# Editing a minibinder against MJ1658

The target was the uncharacterized protein MJ1658 from Methanocaldococcus jannaschii.

Target sequence: MKDKILKDREEIEKFFIKLLGREIFISEMDIFASRCGCVGIMITVRGLFVDDVEIFKEKILNKLEELAKSYDINADWIFVRVLPGSDDIINIGVREFCNICREEYRFKKPRPDLISLKF

Starting binder: GEIIVKRAKKKFGELPLVLVFKYDPEKKTYKVFVAPDGKEDDPNSYGDLGFTERPKKPLTDEEIAERADEILYFLEENGMDEEDILKLI

Folding the sequences together gives this model.
Amino acid sequence: MKDKILKDREEIEKFFIKLLGREIFISEMDIFASRCGCVGIMITVRGLFVDDVEIFKEKILNKLEELAKSYDINADWIFVRVLPGSDDIINIGVREFCNICREEYRFKKPRPDLISLKF
Amino acid sequence: GEIIVKRAKKKFGELPLVLVFKYDPEKKTYKVFVAPDGKEDDPNSYGDLGFTERPKKPLTDEEIAERADEILYFLEENGMDEEDILKLI
């Protein structure tokens, strides 16, 4: 199941197009599995007008939990970022921490694989 | 709903600031704001960083401090500088 997510880029893209609309521009999509066992997805979306930001954020968080479950990935952390005044830039992500990274959650400094996730 | 507020004093570059985490226990989400150091108790001083996050469990104070570090690294890696932070406040 987790190995499937690394091969399913097109299906994951379809999920976000269905969720967000066919007119969106996904400027970045990272689907990753680190050597230590962290797994996740992060996207950057441009050109999406969001009318009710709070309703939108709640919808996104719930849909990302569904996506993670369909790939048998724990949604240890999910996020959505809509920066006020940032002209339609939206960041969305979900990840599972491996046991090592979960234990090292004390982020005294970022790990290289976490920096590359581009929250 | 009772919103639980936790704060982490940090620096972004040389800019002293406080990340303010507002936890909604019904939604199990954190919203993240930034305030100037010394003004963290004045909600009118808060800049909205735009994050809404759902961890599996509510974060301890130590975990909040570490999450604050991660958020600041994310902002820096995405090209935000001190001037950009000051515009939010």
């Amino acid at each position: 199941m987790k190995d499937k997510i690394l091969k399913d880029r097109e299906e994951i893209e379809k999920f976000f197009i269905k969720l967000l609309g066919r007119e969106i521009f996904i400027s970045e999509m990272d689907i990753f599995a680190s050597r230590c066992g962290c797994v996740g997805i992060m996207i950057t979306v441009r050109g999406l007008f969001v009318d009710d930001v709070e309703i939108f954020k709640e919808k996104i968080l719930n849909k990302l939990e569904e996506l993670a479950k369909s790939y048998d990935i724990n949604a240890d952390w999910i996020f959505v970022r809509v920066l006020p005044g940032s002209d339609d830039i939206i960041n969305i992500g979900v990840r599972e921490f491996c046991n090592i990274c979960r234990e090292e959650y004390r982020f005294k400094k970022p790990r290289p694989d976490l920096i590359s996730l581009k929250f | 709903g009772e919103i639980i507020v936790k704060r982490a004093k940090k620096k972004f570059g040389e800019l002293p600031l406080v990340l303010v985490f507002k936890y909604d226990p019904e939604k199990k989400t954190y919203k993240v704001f930034v305030a100037p150091d010394g003004k963290e108790d004045d909600p009118n001083s808060y800049g909205d960083l735009g994050f809404t996050e759902r961890p599996k469990k509510p974060l301890t104070d130590e975990e909040i401090a570490e999450r604050a570090d991660e958020i600041l690294y994310f902002l820096e890696e995405n090209g935000m500088d001190e001037e950009d932070i000051l515009k939010l406040i």

All structures and binding outcomes described here were predicted by computation, and none was measured.

## Design 1: p.Phe74Trp

Phe74, in the binder's first helix, rested against target Asn91 and was enlarged to tryptophan. The design ranked level with the starting binder, which remained the baseline.

Trp74 lay against target Phe79 and Arg95, while the binder shifted and its Glu53 lost contact with target Trp77. The larger ring seemed to trade one set of contacts for another.

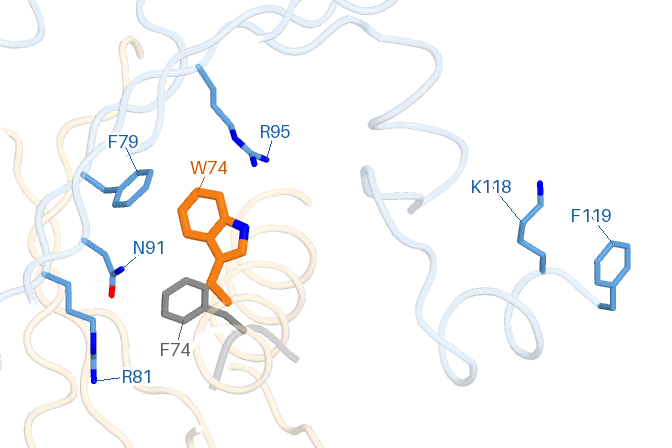
The p.Phe74Trp edit, with the old side chain in gray, the new one in orange, and target residues including Phe79, Asn91 and Arg95 in blue. In every panel, a dashed line is a polar contact in that particular model; the text counts only contacts that most of the models share.

## Design 2: p.Phe51Asp + p.Glu66Tyr

Phe51, in the binder's fourth strand, lay against target Phe79 and Arg81. Glu66, in its first helix, touched target Tyr105 and Phe107 and hydrogen-bonded to the latter's backbone. With aspartate and tyrosine in their places, predicted affinity was far lower.

No reliable binding arrangement emerged. Putting a charge where an aromatic ring had covered the target was a plausible cause, although the edits were not separated.

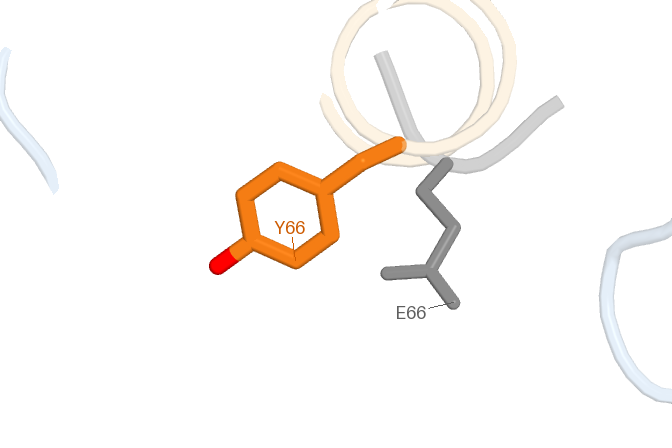
The p.Glu66Tyr edit, with the old binder overlaid on the new pose and no target residue near enough to draw.

## Design 3: p.Arg54Ile + p.Glu70Tyr

Binder Arg54, in the fourth strand, touched target Leu61 and Ile78, hydrogen-bonded to Asn62, formed a salt bridge with Glu65 and paired its backbone with Ile78. Binder Glu70, in the first helix, bridged to target Arg95 and touched Phe107. Changing them to isoleucine and tyrosine was strongly disfavored by the calculation.

The complex could not be modelled with confidence. Each edit removed a charge that complemented the target, so either could have been responsible.

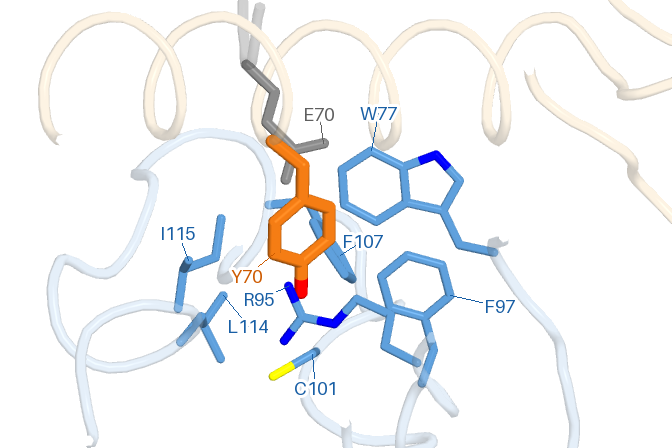
The p.Glu70Tyr edit, with target residues including Trp77, Arg95 and Phe107.

## Design 4: p.Ile89Leu

Ile89, the binder's last residue, had no persistent contact with the target and became leucine. This design ranked higher and became the baseline.

Leu89 made no lasting contact either, so the interface did not explain the gain.

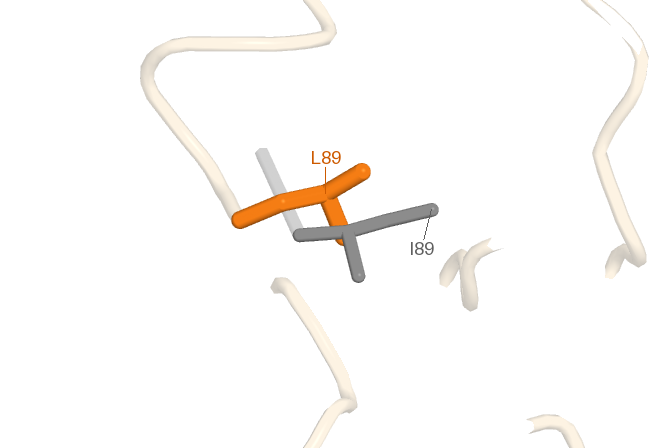
The p.Ile89Leu edit, with no target residue close enough to show.

## Design 5: p.Glu63Lys

Glu63, in the binder's first helix, leaned on target Tyr105. Reversing its charge with lysine left predicted affinity about the same, and the edit was not kept.

Lys63 touched target Tyr105 and Arg106 and hydrogen-bonded to the Tyr105 backbone. Repulsion from the positive Arg106 may have offset the added contacts.

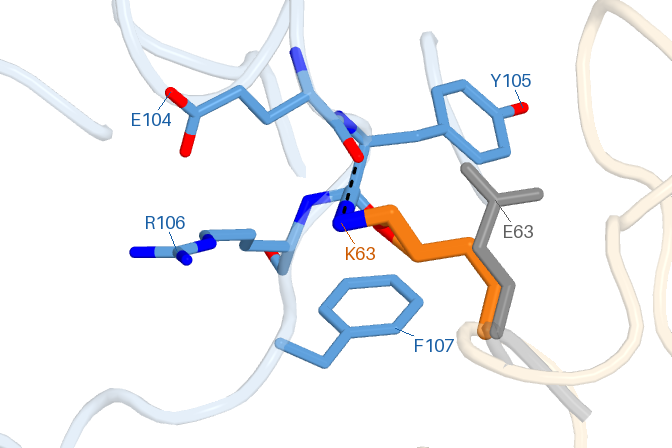
The p.Glu63Lys edit beside target Glu104, Tyr105, Arg106 and Phe107.

## Design 6: p.Ser45Ala + p.Met80Glu

Two binder loop residues changed: Ser45, which had no regular target partner, became alanine, and Met80, which grazed target Arg81, became glutamate. The pair was computed to be favorable, and both edits joined Leu89 in the baseline.

Glu80 formed a salt bridge with target Arg81, while Ala45 stayed out of the interface. The new charge pair was an appealing explanation, but this comparison could not assign credit to either edit.

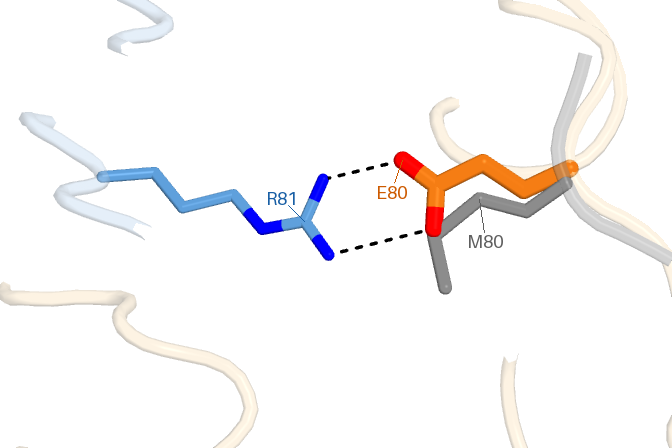
The p.Met80Glu edit near target Arg81, with the old binder overlaid on the new pose.

## Design 7: p.Asp48Trp + p.Leu75Gln

Binder loop residue Asp48 sat against target Pro84, and Leu75, in the binder's first helix, just reached target Arg81. With tryptophan and glutamine at these positions, the design ranked far lower.

The binder's placement became uncertain. Tryptophan may have crowded the loop, or polar glutamine may have disturbed packing that leucine had supported.

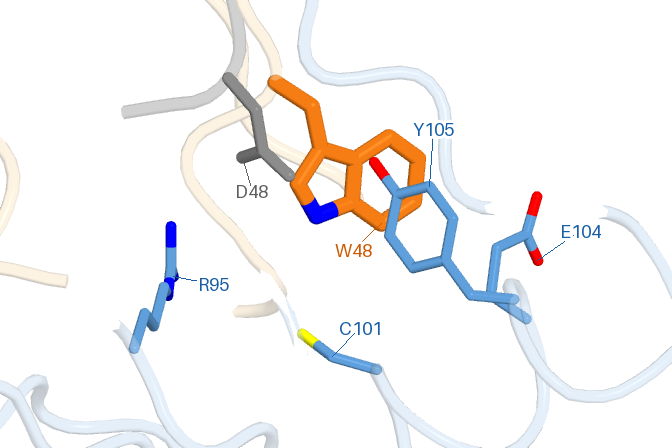
The p.Asp48Trp edit, with the old binder superposed on the new pose and target Arg95, Cys101, Glu104 and Tyr105 drawn.

## Design 8: p.Arg54Lys

Binder Arg54, whose side chain engaged target Leu61, Asn62 and Glu65, was replaced by lysine. Predicted affinity was lower, and arginine stayed.

Lys54 retained the contact with target Leu61, the salt bridge to Glu65 and the backbone pairing with Ile78, but lost the hydrogen bond to Asn62. Positive charge alone was apparently insufficient. Arginine's broad guanidinium group can serve separate partners more readily than lysine's single amino group.

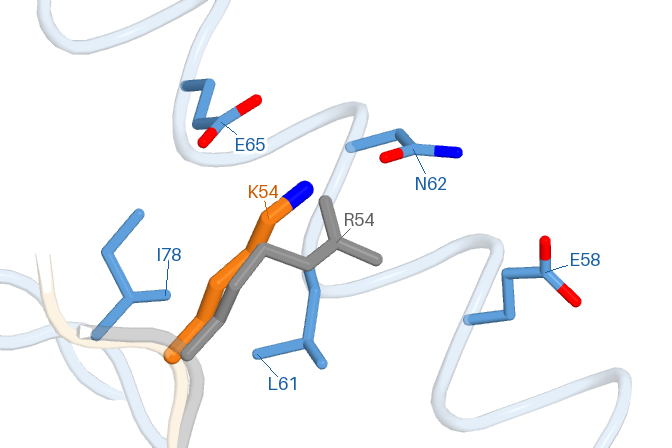
The p.Arg54Lys edit among target Glu58, Leu61, Asn62, Glu65 and Ile78.

## Design 9: p.Ile71Asn

Ile71, in the binder's first helix, only brushed target Trp77. Its replacement by asparagine was computed to be highly unfavorable.

The prediction gave no dependable complex to inspect. Since the original contact was slight, isoleucine may have mattered mainly for the binder's own hydrophobic packing. Asparagine is polar and also a poor helix former.

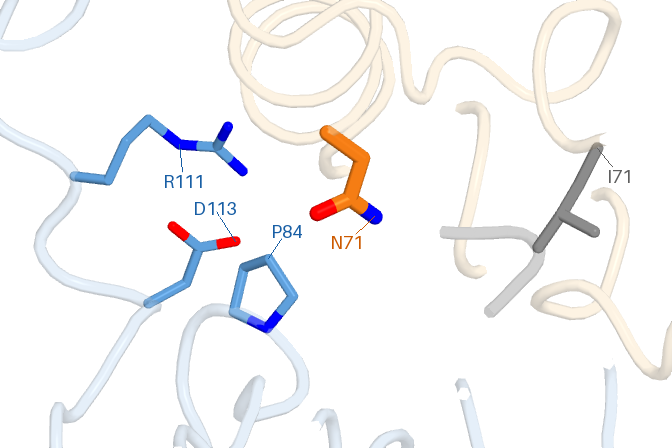
The p.Ile71Asn edit, with the old binder overlaid on the new pose and target Pro84, Arg111 and Asp113 drawn.

## Design 10: p.Gly1Met + p.Glu63Lys

The binder's N-terminal Gly1 became methionine, and its helical Glu63 became lysine. Neither touched the target consistently in this baseline. The calculation favored the pair, and both edits were carried forward.

Met1 found no target partner, and Lys63 sat near the like-charged target Arg102. Elsewhere, binder Phe51 gained contact with target Trp77. An indirect adjustment may have helped, but the edited residues' own contacts did not explain the result, and Lys63 alone had been neutral in design 5.

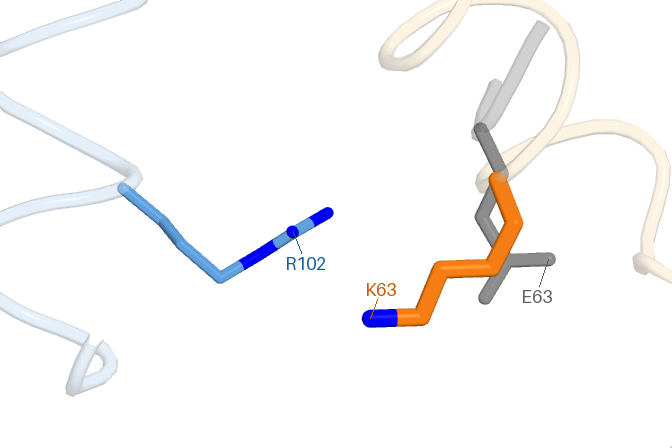
The p.Glu63Lys edit beside target Arg102.

## Design 11: p.Glu53Val

Glu53, in the binder's fourth strand, lay across target Trp77 and Phe79 and hydrogen-bonded to Trp77. The valine variant ranked lower than the baseline.

Val53 still touched both rings but could not make the side-chain hydrogen bond. Binder Phe51 also lost target Trp77, and binder Glu70 lost its salt bridge to target Arg95. Although valine suits strands, this site seemed to reward a side chain offering both packing and a hydrogen-bond acceptor.

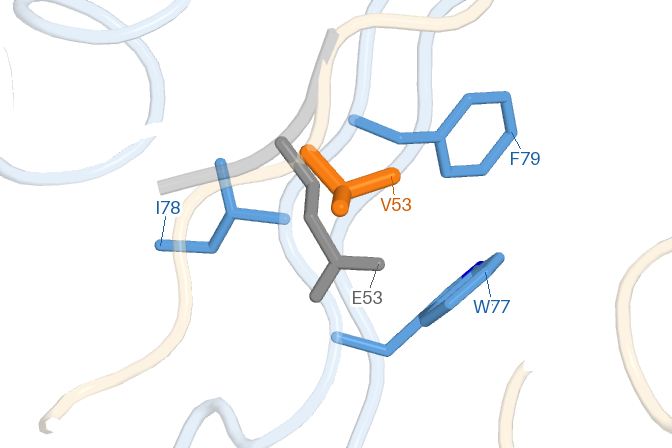
The p.Glu53Val edit with target Trp77, Ile78 and Phe79.

## Design 12: p.Lys63Glu + p.Glu80Met

Binder Lys63, near target Arg102, and binder Glu80, paired with target Arg81, reverted to their starting identities. Predicted affinity was essentially unchanged, so the baseline stood.

Glu63 had no lasting partner, and Met80 only skimmed target Arg81 and Leu83. Binder Arg67 gained a salt bridge to target Asp76. The bridge at position 80 therefore appeared dispensable, or at least replaceable.

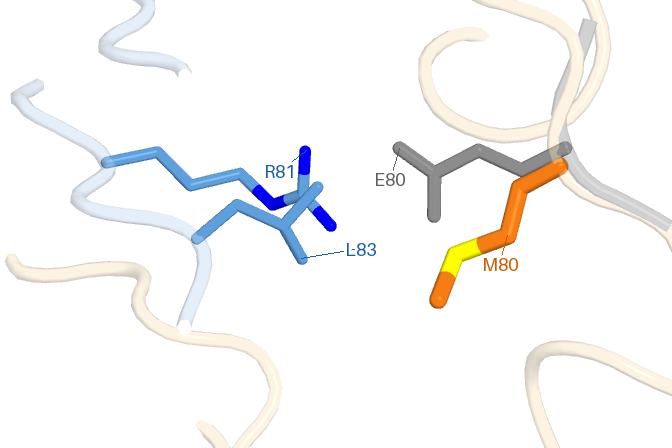
The p.Glu80Met edit beside target Arg81 and Leu83.

## Design 13: p.Ala65Glu + p.Glu80Met

Binder Ala65, a first-helix residue outside the interface, became glutamate, while Glu80, the partner of target Arg81, became methionine. The design ranked about even with the baseline and was not adopted.

The binder's new Glu65 grazed target Arg106, and Met80 grazed target Arg81. Binder Tyr73 gained hydrogen bonds to the backbone of target Lys108 and Lys109. These may have compensated for the missing salt bridge, or that bridge may have contributed little.

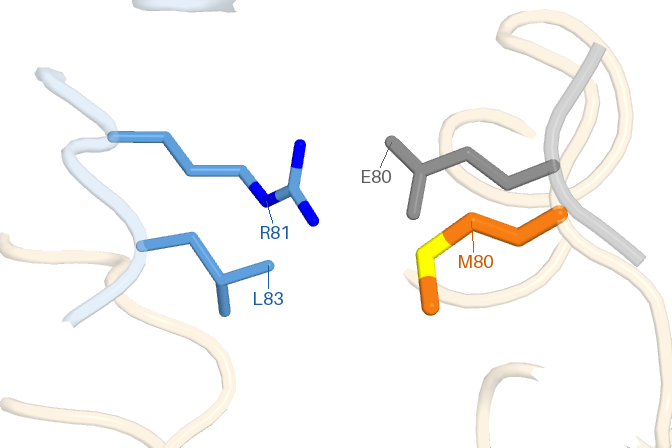
The p.Glu80Met edit, with target Arg81 and Leu83 shown.

## Design 14: p.Leu75Gln + p.Glu76Gln

In the binder's first helix, Leu75 lightly touched target Arg81, and Glu76 formed a salt bridge with target Lys108. Converting both to glutamine was computed to be unfavorable.

Gln75 kept the marginal contact, but Gln76 lost its partner. The binder shifted, and its Phe51 and Glu53 lost packing against target Trp77. Either the missing charge pair or poorer helix packing could have accounted for the decline.

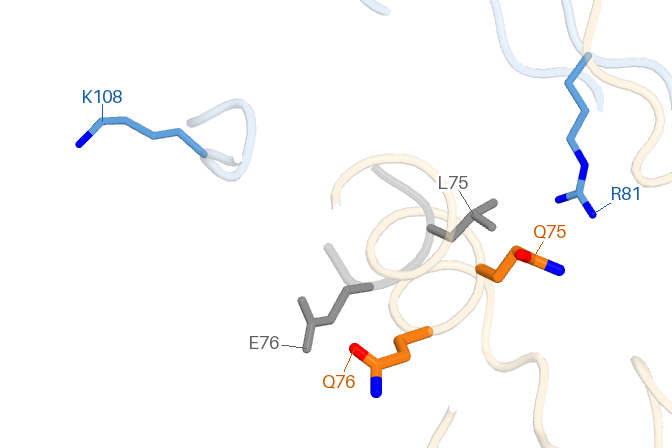
The p.Leu75Gln + p.Glu76Gln edits with target Arg81 and Lys108.

## Design 15: p.Glu53Ile + p.Arg54Glu

On the binder's fourth strand, Glu53 contacted target Trp77 and Phe79, and Arg54 engaged target Leu61, Asn62, Glu65 and Ile78. They became isoleucine and glutamate, respectively. Predicted affinity was much lower.

No trustworthy docking resulted. Glu54 would probably have faced the negative target Glu65, and Ile53 could not accept a side-chain hydrogen bond from target Trp77. Both inferences fitted the single edits in designs 8 and 11.

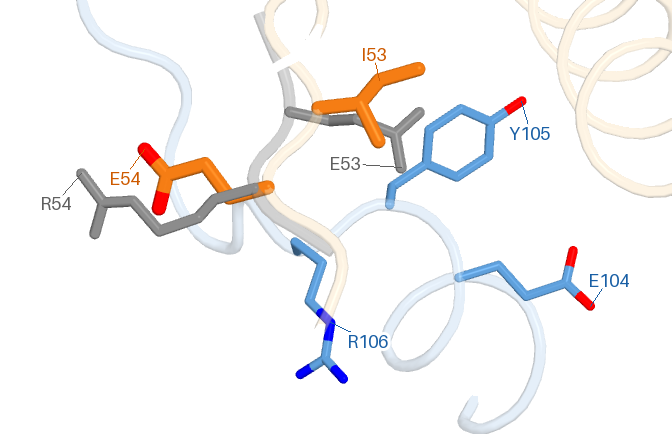
The p.Glu53Ile + p.Arg54Glu edits, with the old binder superposed on the new pose and target Glu104, Tyr105 and Arg106 drawn.

## Design 16: p.Glu80Leu + p.Asp84Thr

Binder Glu80, bridged to target Arg81, became leucine, and Asp84, in the binder's second helix and without a steady partner, became threonine. The calculation disfavored this combination.

Neither new residue held a target contact, and the binder moved, bringing its Lys6 and Lys9 against target Phe119 and Ser116. Because designs with Met80 had tolerated losing the salt bridge, that loss alone was an unlikely explanation. Leucine itself or the edit at 84 may have mattered.

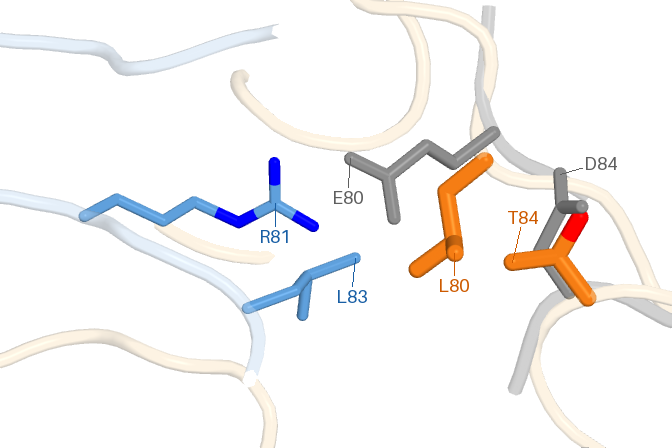
The p.Glu80Leu + p.Asp84Thr edits with target Arg81 and Leu83.

## Design 17: p.Gly50Phe + p.Leu75Asp

Binder Gly50, just before the fourth strand, hydrogen-bonded through its backbone to target Lys57 and Val82, while binder Leu75 brushed target Arg81. The design carrying phenylalanine and aspartate at these sites ranked far lower.

The model could not place the binder reliably. A bulky ring may have obstructed the close backbone approach that glycine allowed, and aspartate may have destabilized the helix.

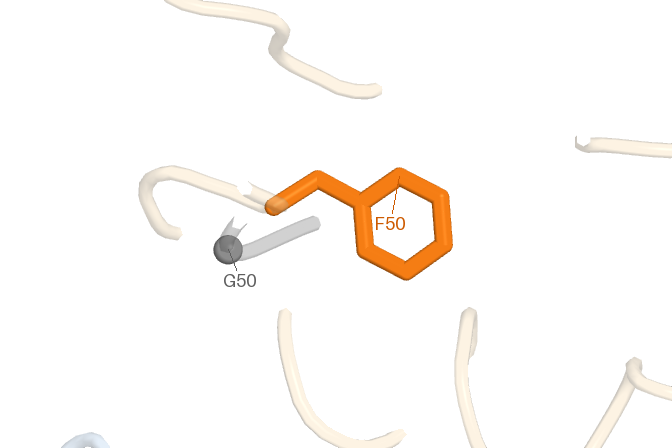
The p.Gly50Phe edit, with the old binder overlaid on the new pose and no target residue within drawing range.

## Design 18: p.Met1Gly + p.Leu89Ile

The binder's terminal residues, Met1 and Leu89, had no stable target contacts and were returned to glycine and isoleucine. The change was computed to be roughly neutral, and the baseline was retained.

Both ends stayed out of the interface, although the pose shifted and contacts were exchanged elsewhere. Any benefit from the terminal edits thus seemed to depend on the rest of the sequence.

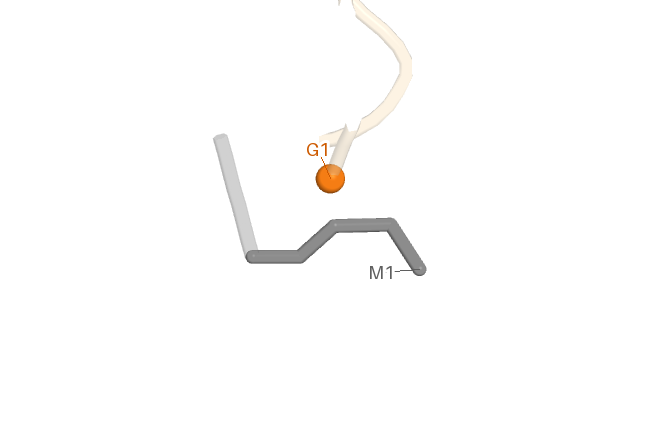
The p.Met1Gly edit, with no target residue near enough to show.

## Design 19: p.Ile71Trp

Binder Ile71, which in this baseline rested on target Trp77, was enlarged to tryptophan. Predicted affinity stayed about the same, and isoleucine was kept.

Trp71 reached both target Trp77 and Phe79, but binder Phe51 lost its packing on those rings, suggesting that the two side chains competed for one surface. Together with design 9, this implied that hydrophobic character mattered more than size at position 71.

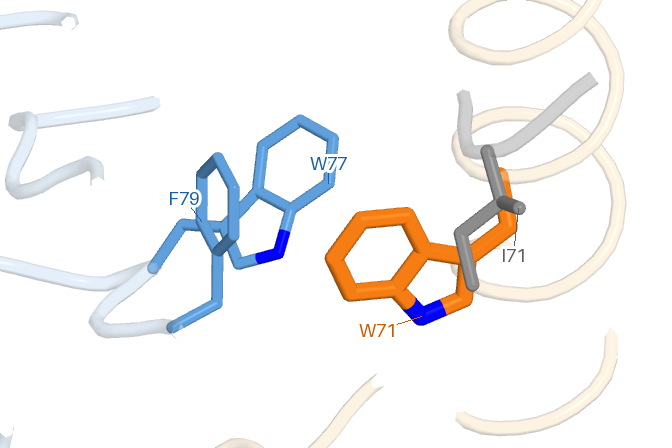
The p.Ile71Trp edit against target Trp77 and Phe79.

## The final binder

The best binder was design 10, carrying p.Gly1Met + p.Ser45Ala + p.Glu63Lys + p.Met80Glu + p.Ile89Leu. It ranked far higher than the starting binder, and its interface was predicted with confidence.

Final sequence: MEIIVKRAKKKFGELPLVLVFKYDPEKKTYKVFVAPDGKEDDPNAYGDLGFTERPKKPLTDEKIAERADEILYFLEENGEDEEDILKLL

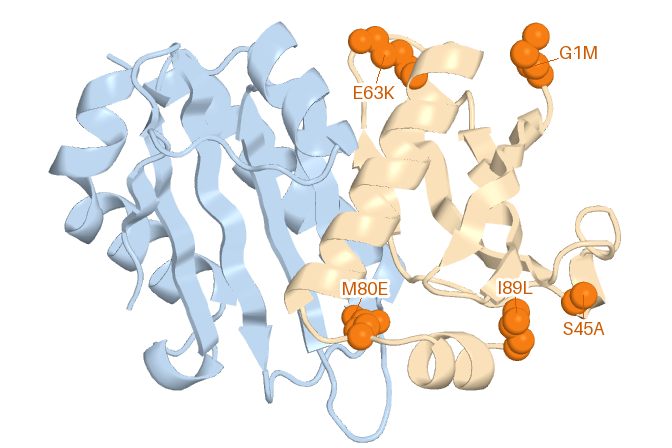
The whole final complex, with the target in pale blue, the binder in pale orange and side chains that differ from the start as orange spheres.

## What the predictions favored against MJ1658

The predictions favored preserving binder residues 49 to 54, whose backbone hydrogen-bonded to the target strand running from Ile78 to Val82. Arginine at 54, reaching both target Asn62 and Glu65, was preferred to lysine. Glutamate at 53, combining packing with a hydrogen bond to target Trp77, was preferred to valine. Keeping a small Gly50 and an aromatic Phe51 also looked prudent, although each was changed only alongside another residue.

The binder's first helix supplied much of the remaining interface. The calculations favored a hydrophobic side chain at 71, beside target Trp77, and accepted either phenylalanine or tryptophan at 74. Paired edits gave weaker support for keeping Leu75 and the acidic residues at 70 and 76, which faced target Arg95, Arg102 and Lys108.

Binder Glu80 complemented target Arg81 but was not essential. The retained edits lay outside the central contacts, and reverting them in the pairs tested made little difference, so no single one explained the overall predicted gain. The calculations chiefly argued against removing the strand's side-chain hydrogen bonds, giving up Arg54, or placing polar residues at the binder's hydrophobic positions, most clearly at 71.